Side-chain changes in a nanobody against a TfoX/Sxy family protein

The target was a TfoX/Sxy family protein from Flavobacterium frigidarium.

Target sequence: MPYNELLSIRITTILLENNCSFKEKKMFGGITFMINDKMCIGAMQDVIMLRVLPEFYDALLEENDVRPMDFIGRITAGFVYIDAEGFKAERQLKRWVAHGLDFA

Starting nanobody, numbered sequentially along the chain: QVQLVESGGGLVQAGGSLRLSCAASGYTSGIFKMGWFRQAPGKEREGVAAMVTVDGDTLYADSVKGRFTISRDKGKNTVYLQMDSLKPEDTATYYCAALVPVNGRRFERQWGQGTQVTVSS

However plausible, the structures and binding effects reported here were all computed, not measured.

Round 1. Taken on its own, Phe107Trp appeared to disfavor predicted binding relative to the starting design, the first baseline. The binder's Phe107, in CDR3, lay against target Phe28, Met44, Met49, Met69 and Tyr81, and its backbone hydrogen-bonded to Tyr81. Tryptophan kept those neighbors but lost the hydrogen bond, and binder Arg109 lost its own to the backbone of target Phe71. The larger ring probably shifted the loop.

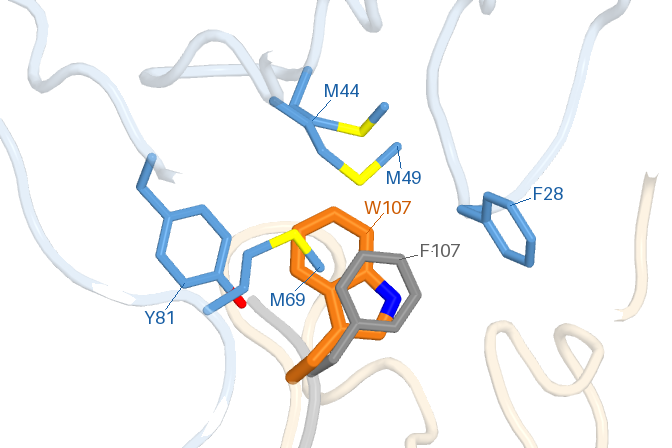
Phe107Trp, with the old side chain gray, the new one orange, and target Phe28, Met44, Met49, Met69 and Tyr81 blue. In every panel, a dashed line is a polar contact in that particular model; a bond that most other predictions lack is treated as absent in the text.

Round 2. Introducing Ser29Asn + Asp55Gly was predicted to lower binding to the target. The binder's Ser29, in CDR1, had only grazed target Phe28, whereas its Asp55, in CDR2, had touched target Lys38, hydrogen-bonded to the Met39 backbone and formed a salt bridge with Arg51. The variant could not be placed reliably on the target. Losing the carboxylate seemed the likelier cause, though neither change was tested alone.

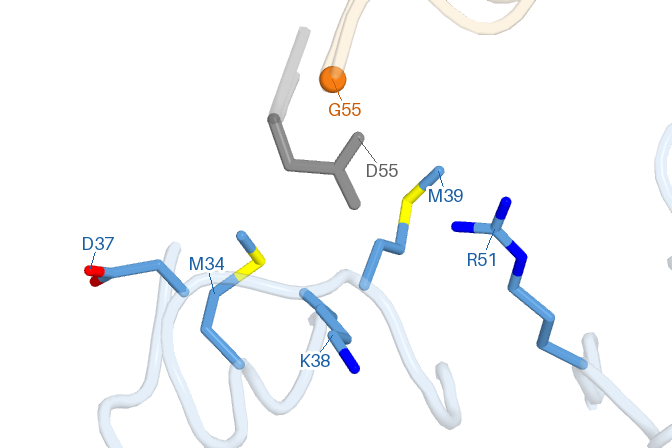
Asp55Gly beside target Lys38, Met39 and Arg51.

Round 3. Model output for Ala50Lys + Pro101His: greatly impaired binding to the target. The binder's Ala50, in CDR2, had made no consistent contact, and its Pro101, in CDR3, had rested on target Phe28. Both replacements were larger and more polar and may have crowded the interface, but the variant's placement was too uncertain to tell.

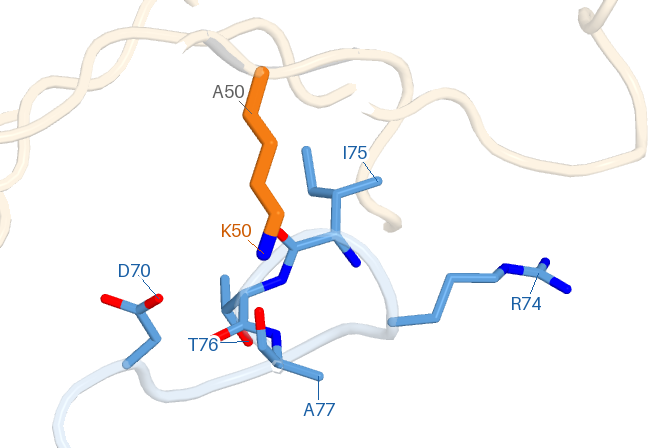
Ala50Lys, laid onto the earlier design's pose, near target Asp70, Arg74, Ile75, Thr76 and Ala77.

Round 4. Taken as a pair, Ser29Gly + Pro101Val appeared to be binding-neutral in the model. Glycine gave up serine's faint contact with target Phe28, while valine met that ring as proline had, suggesting that one small nonpolar residue could replace the other. Elsewhere, binder Val52 gained contact with target Phe79, and binder Arg105 no longer lay against target Asp46. The baseline stayed.

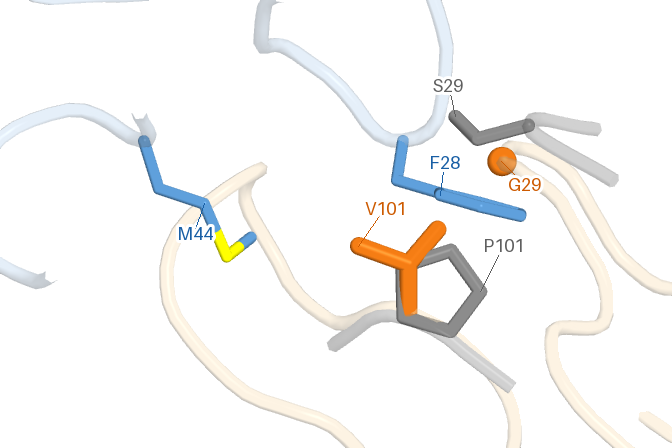
Ser29Gly + Pro101Val with target Phe28 and Met44.

Round 5. Introducing Ser29Tyr was predicted to leave binding about the same. Where serine had merely brushed target Phe28, tyrosine lay against both Phe28 and Gly29 and formed a main-chain hydrogen bond with Phe28. The added contacts brought no evident benefit, and the change was not kept.

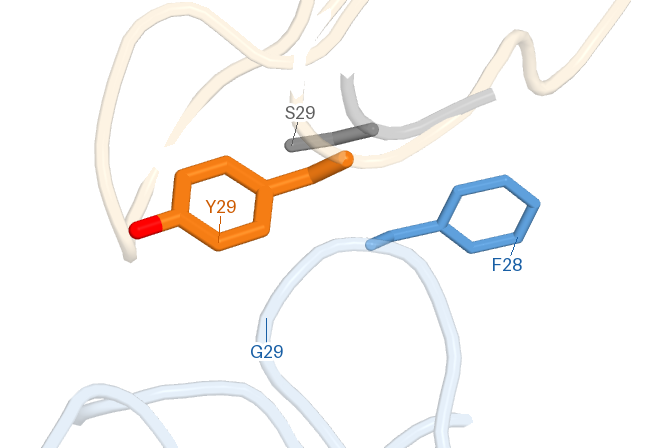
Ser29Tyr next to target Phe28 and Gly29.

Round 6. Model output for Asp55Ile + Arg105Ser: severely impaired binding. In the baseline, binder Asp55 paired with target Arg51, while binder Arg105, in CDR3, touched target Gln45 and paired with Asp46. Neither replacement carried a charge, and the variant had no dependable modelled position. Removing both salt bridges at once was a plausible cause.

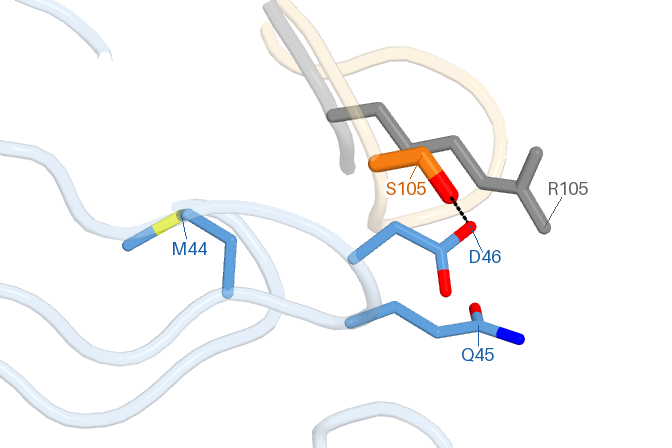
Arg105Ser near target Met44, Gln45 and Asp46.

Round 7. Taken together, Val54Glu + Arg105Ala appeared neutral for predicted binding and were not kept. In CDR2, glutamate retained valine's contacts with target Met27, Met34 and Met39 and added a salt bridge to Lys25. Alanine gave up the bridge to target Asp46, only skimming that residue, Val47 and Tyr81. Either the new charge pair offset the lost one, or neither mattered much.

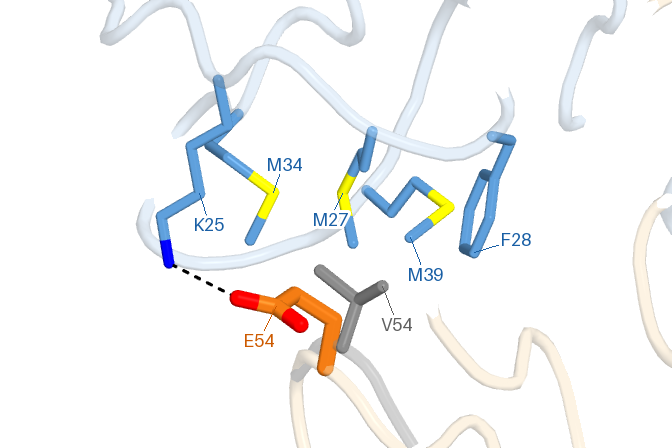
Val54Glu among target Lys25, Met27, Met34 and Met39.

Round 8. Introducing Lys33Met was predicted to raise binding, and this design became the baseline. The CDR1 lysine had lain against target Phe79; methionine met Phe71 instead. Binder Val52 picked up target Phe79, while binder Phe32 lost touch with target Met49. A flexible, uncharged side chain probably suited these aromatic surroundings better than lysine, whose charge is costly to bury.

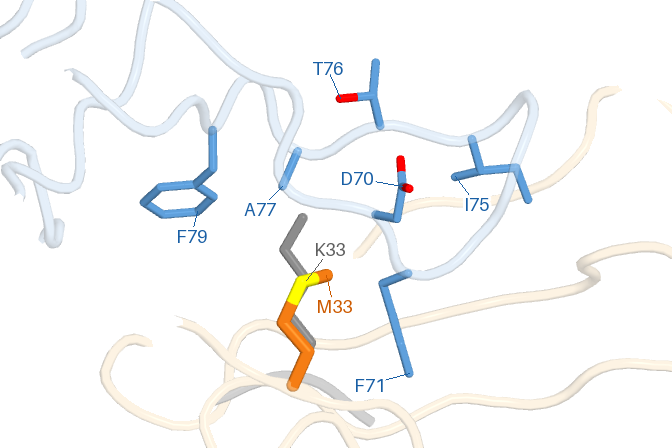
Lys33Met with target Phe71, Thr76, Ala77 and Phe79.

Round 9. Model output for Val54Tyr: essentially unaltered binding. Tyrosine covered target Met27, Met34 and Met39, as valine had, and also reached Lys25. Binder Phe32 regained target Met49, but binder Val52 lost target Phe79. The position seemed tolerant of quite different side chains, and the baseline retained valine.

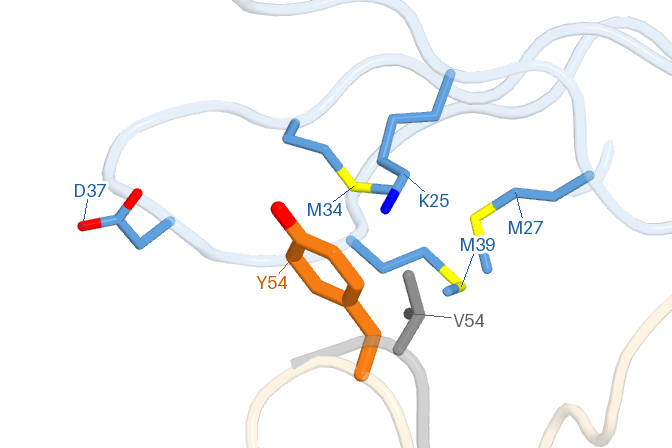
Val54Tyr beside target Lys25, Met27, Met34 and Met39.

Round 10. Taken as a pair, Phe32Leu + Asn103Ser appeared to favor predicted binding, and both were carried forward. In CDR1, leucine kept the contacts with target Phe28, Met39 and Phe79 and exchanged Met69 for Met49, while binder Met33 gained target Phe79. In CDR3, position 103 traded a glancing contact with target Gln45 for one with Met44. A better fit of leucine in the hydrophobic patch was plausible, but its share could not be separated from serine's.

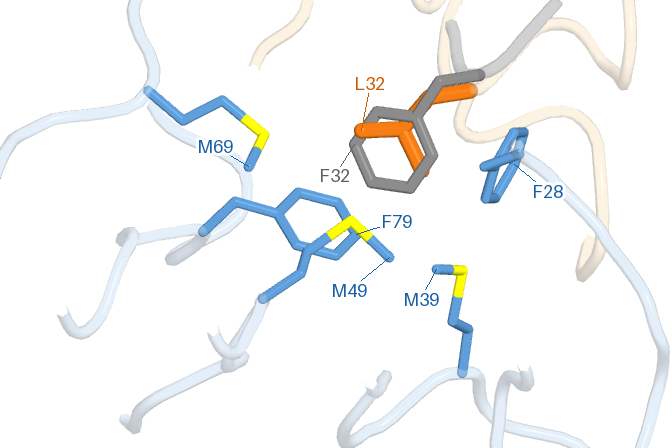
Phe32Leu among target Phe28, Met39, Met49, Met69 and Phe79.

Round 11. Introducing Val54Tyr + Pro101Asp was predicted to raise binding, and both changes entered the baseline. Tyrosine kept target Met34 and Met39 and touched Lys25 in place of Met27. Aspartate, like proline, rested against target Phe28. Binder Ser29 lost its close contact and main-chain hydrogen bond with target Phe28, and binder Met33 lost target Ala77. These contacts did not explain the gain. Tyrosine alone had been neutral on an earlier baseline, which hinted at a role for aspartate or for the combination.

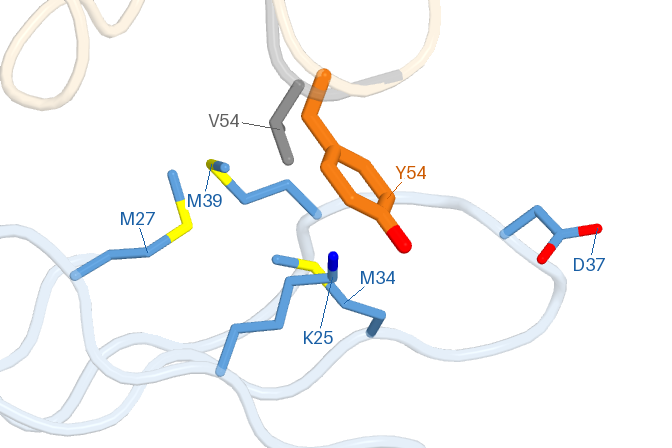
Val54Tyr with target Lys25, Met34, Asp37 and Met39.

Round 12. Model output for Asp57Trp + Asp101Ala: impaired binding. The binder's Asp57, in CDR2, had formed salt bridges with target Lys38 and Arg51, whereas tryptophan simply leaned on Arg51. Alanine still met target Phe28, and binder Met33 regained target Ala77. The ring was probably a poor substitute for the charge pairs, although losing the acid at 101 may also have counted.

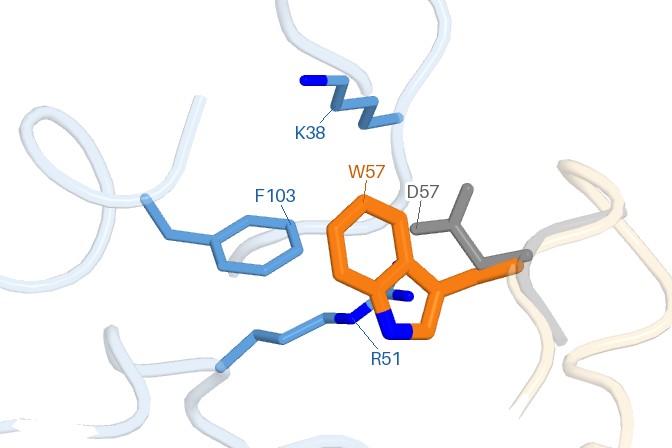
Asp57Trp near target Lys38, Arg51 and Phe103.

Round 13. Taken together, Leu99Ile + Asp101Asn appeared to disfavor predicted binding strongly. The binder's Leu99, in CDR3, had spanned target Met69 and Phe71; isoleucine reached only Phe71. Binder Ala97 lost target Phe71, binder Met33 gained target Ala77, and asparagine stayed against target Phe28. Isoleucine branches closer to the backbone and may have fitted poorly, but the lost charge at 101 remained another explanation.

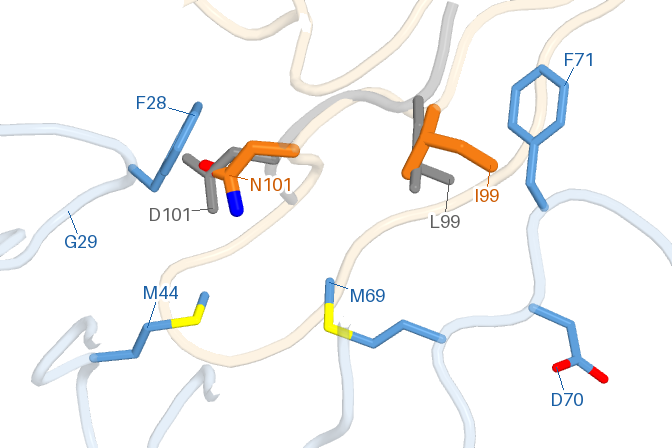
Leu99Ile + Asp101Asn with target Phe28, Met44, Met69 and Phe71.

Round 14. Introducing Ser29Phe + Leu99Ile was predicted to lower binding sharply. Serine had grazed target Met27 and Phe28, and phenylalanine grazed only Phe28. Isoleucine again lost target Met69. New contacts from binder Met33, Tyr54 and Arg105 to target Ala77, Met27 and Gln45, respectively, did not compensate. Two large losses sharing Leu99Ile made it the main suspect, though it was never tested alone.

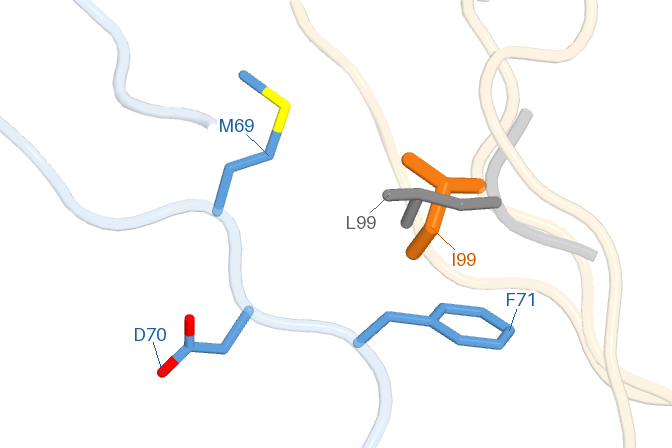
Leu99Ile beside target Met69, Asp70 and Phe71.

Round 15. Model output for Phe107Tyr + Arg109Ser: greatly impaired binding. Of phenylalanine's target neighbors, tyrosine kept only Tyr81, without the hydrogen bond. Serine, also in CDR3, lost arginine's bond to the target Phe71 backbone and hardly reached Asp70 or Phe71. Binder Leu32 lost target Phe79, and binder Phe37 and Ala50 lost target Phe71, although binder Gly47 gained a main-chain bond to target Ile72. A hydroxyl in a nonpolar pocket, the missing arginine, or both may have displaced the binder.

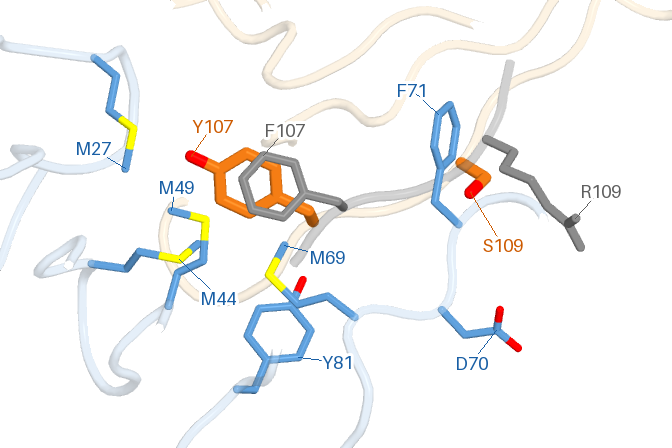
Phe107Tyr + Arg109Ser with target Met44, Met49, Met69, Phe71 and Tyr81.

Round 16. Taken on its own, Gly30Phe appeared to be binding-neutral in the model and was not kept. This CDR1 position made only marginal contact with target Phe28 before and after. The added ring apparently found no surface to bury itself against.

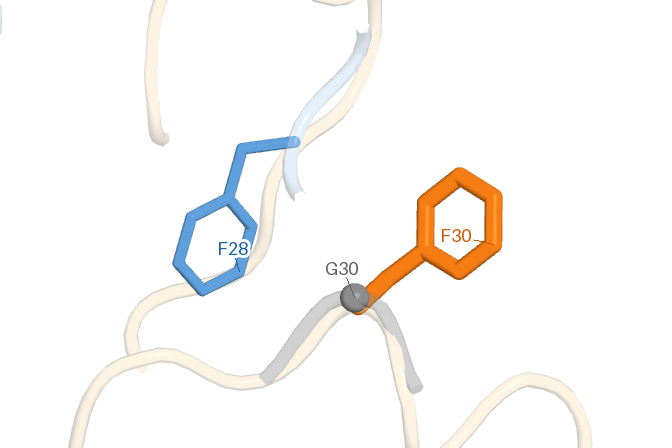
Gly30Phe near target Phe28.

Round 17. Introducing Leu32Ile + Gly104Leu was predicted to lower binding greatly. Isoleucine left target Phe28, Met39, Met49 and Phe79 for Met27 alone. In CDR3, glycine's main-chain hydrogen bond with target Gln45 gave way to leucine contacts with Pro2, Gly29 and Gln45. Binder Phe107 also exchanged target Phe28 for Met27. Altered branching at 32 or lost backbone freedom at 104 could have driven this rearrangement.

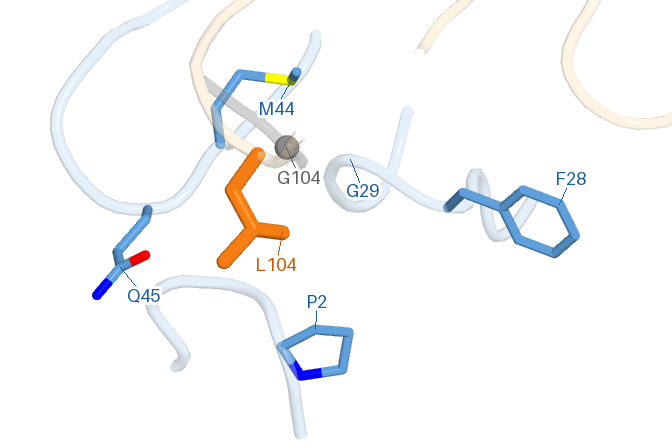
Gly104Leu among target Pro2, Gly29, Met44 and Gln45.

The best design was the baseline from round 11, carrying Phe32Leu + Lys33Met + Val54Tyr + Pro101Asp + Asn103Ser. Its predicted binding was far better than the starting nanobody's, and its interface was modelled with confidence.

Final sequence: QVQLVESGGGLVQAGGSLRLSCAASGYTSGILMMGWFRQAPGKEREGVAAMVTYDGDTLYADSVKGRFTISRDKGKNTVYLQMDSLKPEDTATYYCAALVDVSGRRFERQWGQGTQVTVSS

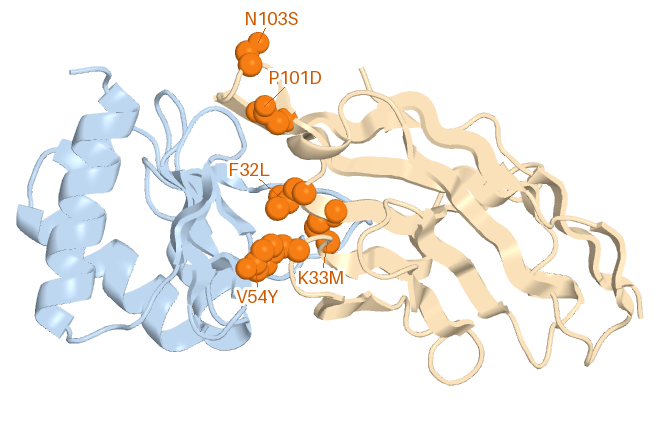
The whole final complex, with the target pale blue, the binder pale orange and the side chains that differ from the start as orange spheres.

The predictions favored closely fitted nonpolar side chains against the target's methionines and aromatic rings. Binder Leu32 and Phe107 covered the patch around target Phe28 and Met49, while binder Met33 and Leu99, supported by Phe37, Ala50 and Ala97, gathered around target Phe71. Methionine in place of lysine at 33 was the only gain traced to a single change.

Around this core, the predictions favored aspartates at binder 55 and 57, facing target Lys38 and Arg51. The best design also kept binder Gly104 and Arg109, bonded to the backbones of target Gln45 and Phe71. Binder Tyr54 and Asp101 helped as a pair, and binder Arg105 was dispensable when Glu54 supplied another salt bridge.

Aromatic rings at binder 29 or 30 brought no predicted gain, and the model disfavored tryptophan at 107. On the less direct evidence of paired changes, it also argued against isoleucine at 32 or 99, tyrosine at 107, lysine at 50, leucine at 104, and removal of either CDR2 aspartate. In the core, shape appeared to matter as well as hydrophobicity, so even conservative changes carried risk.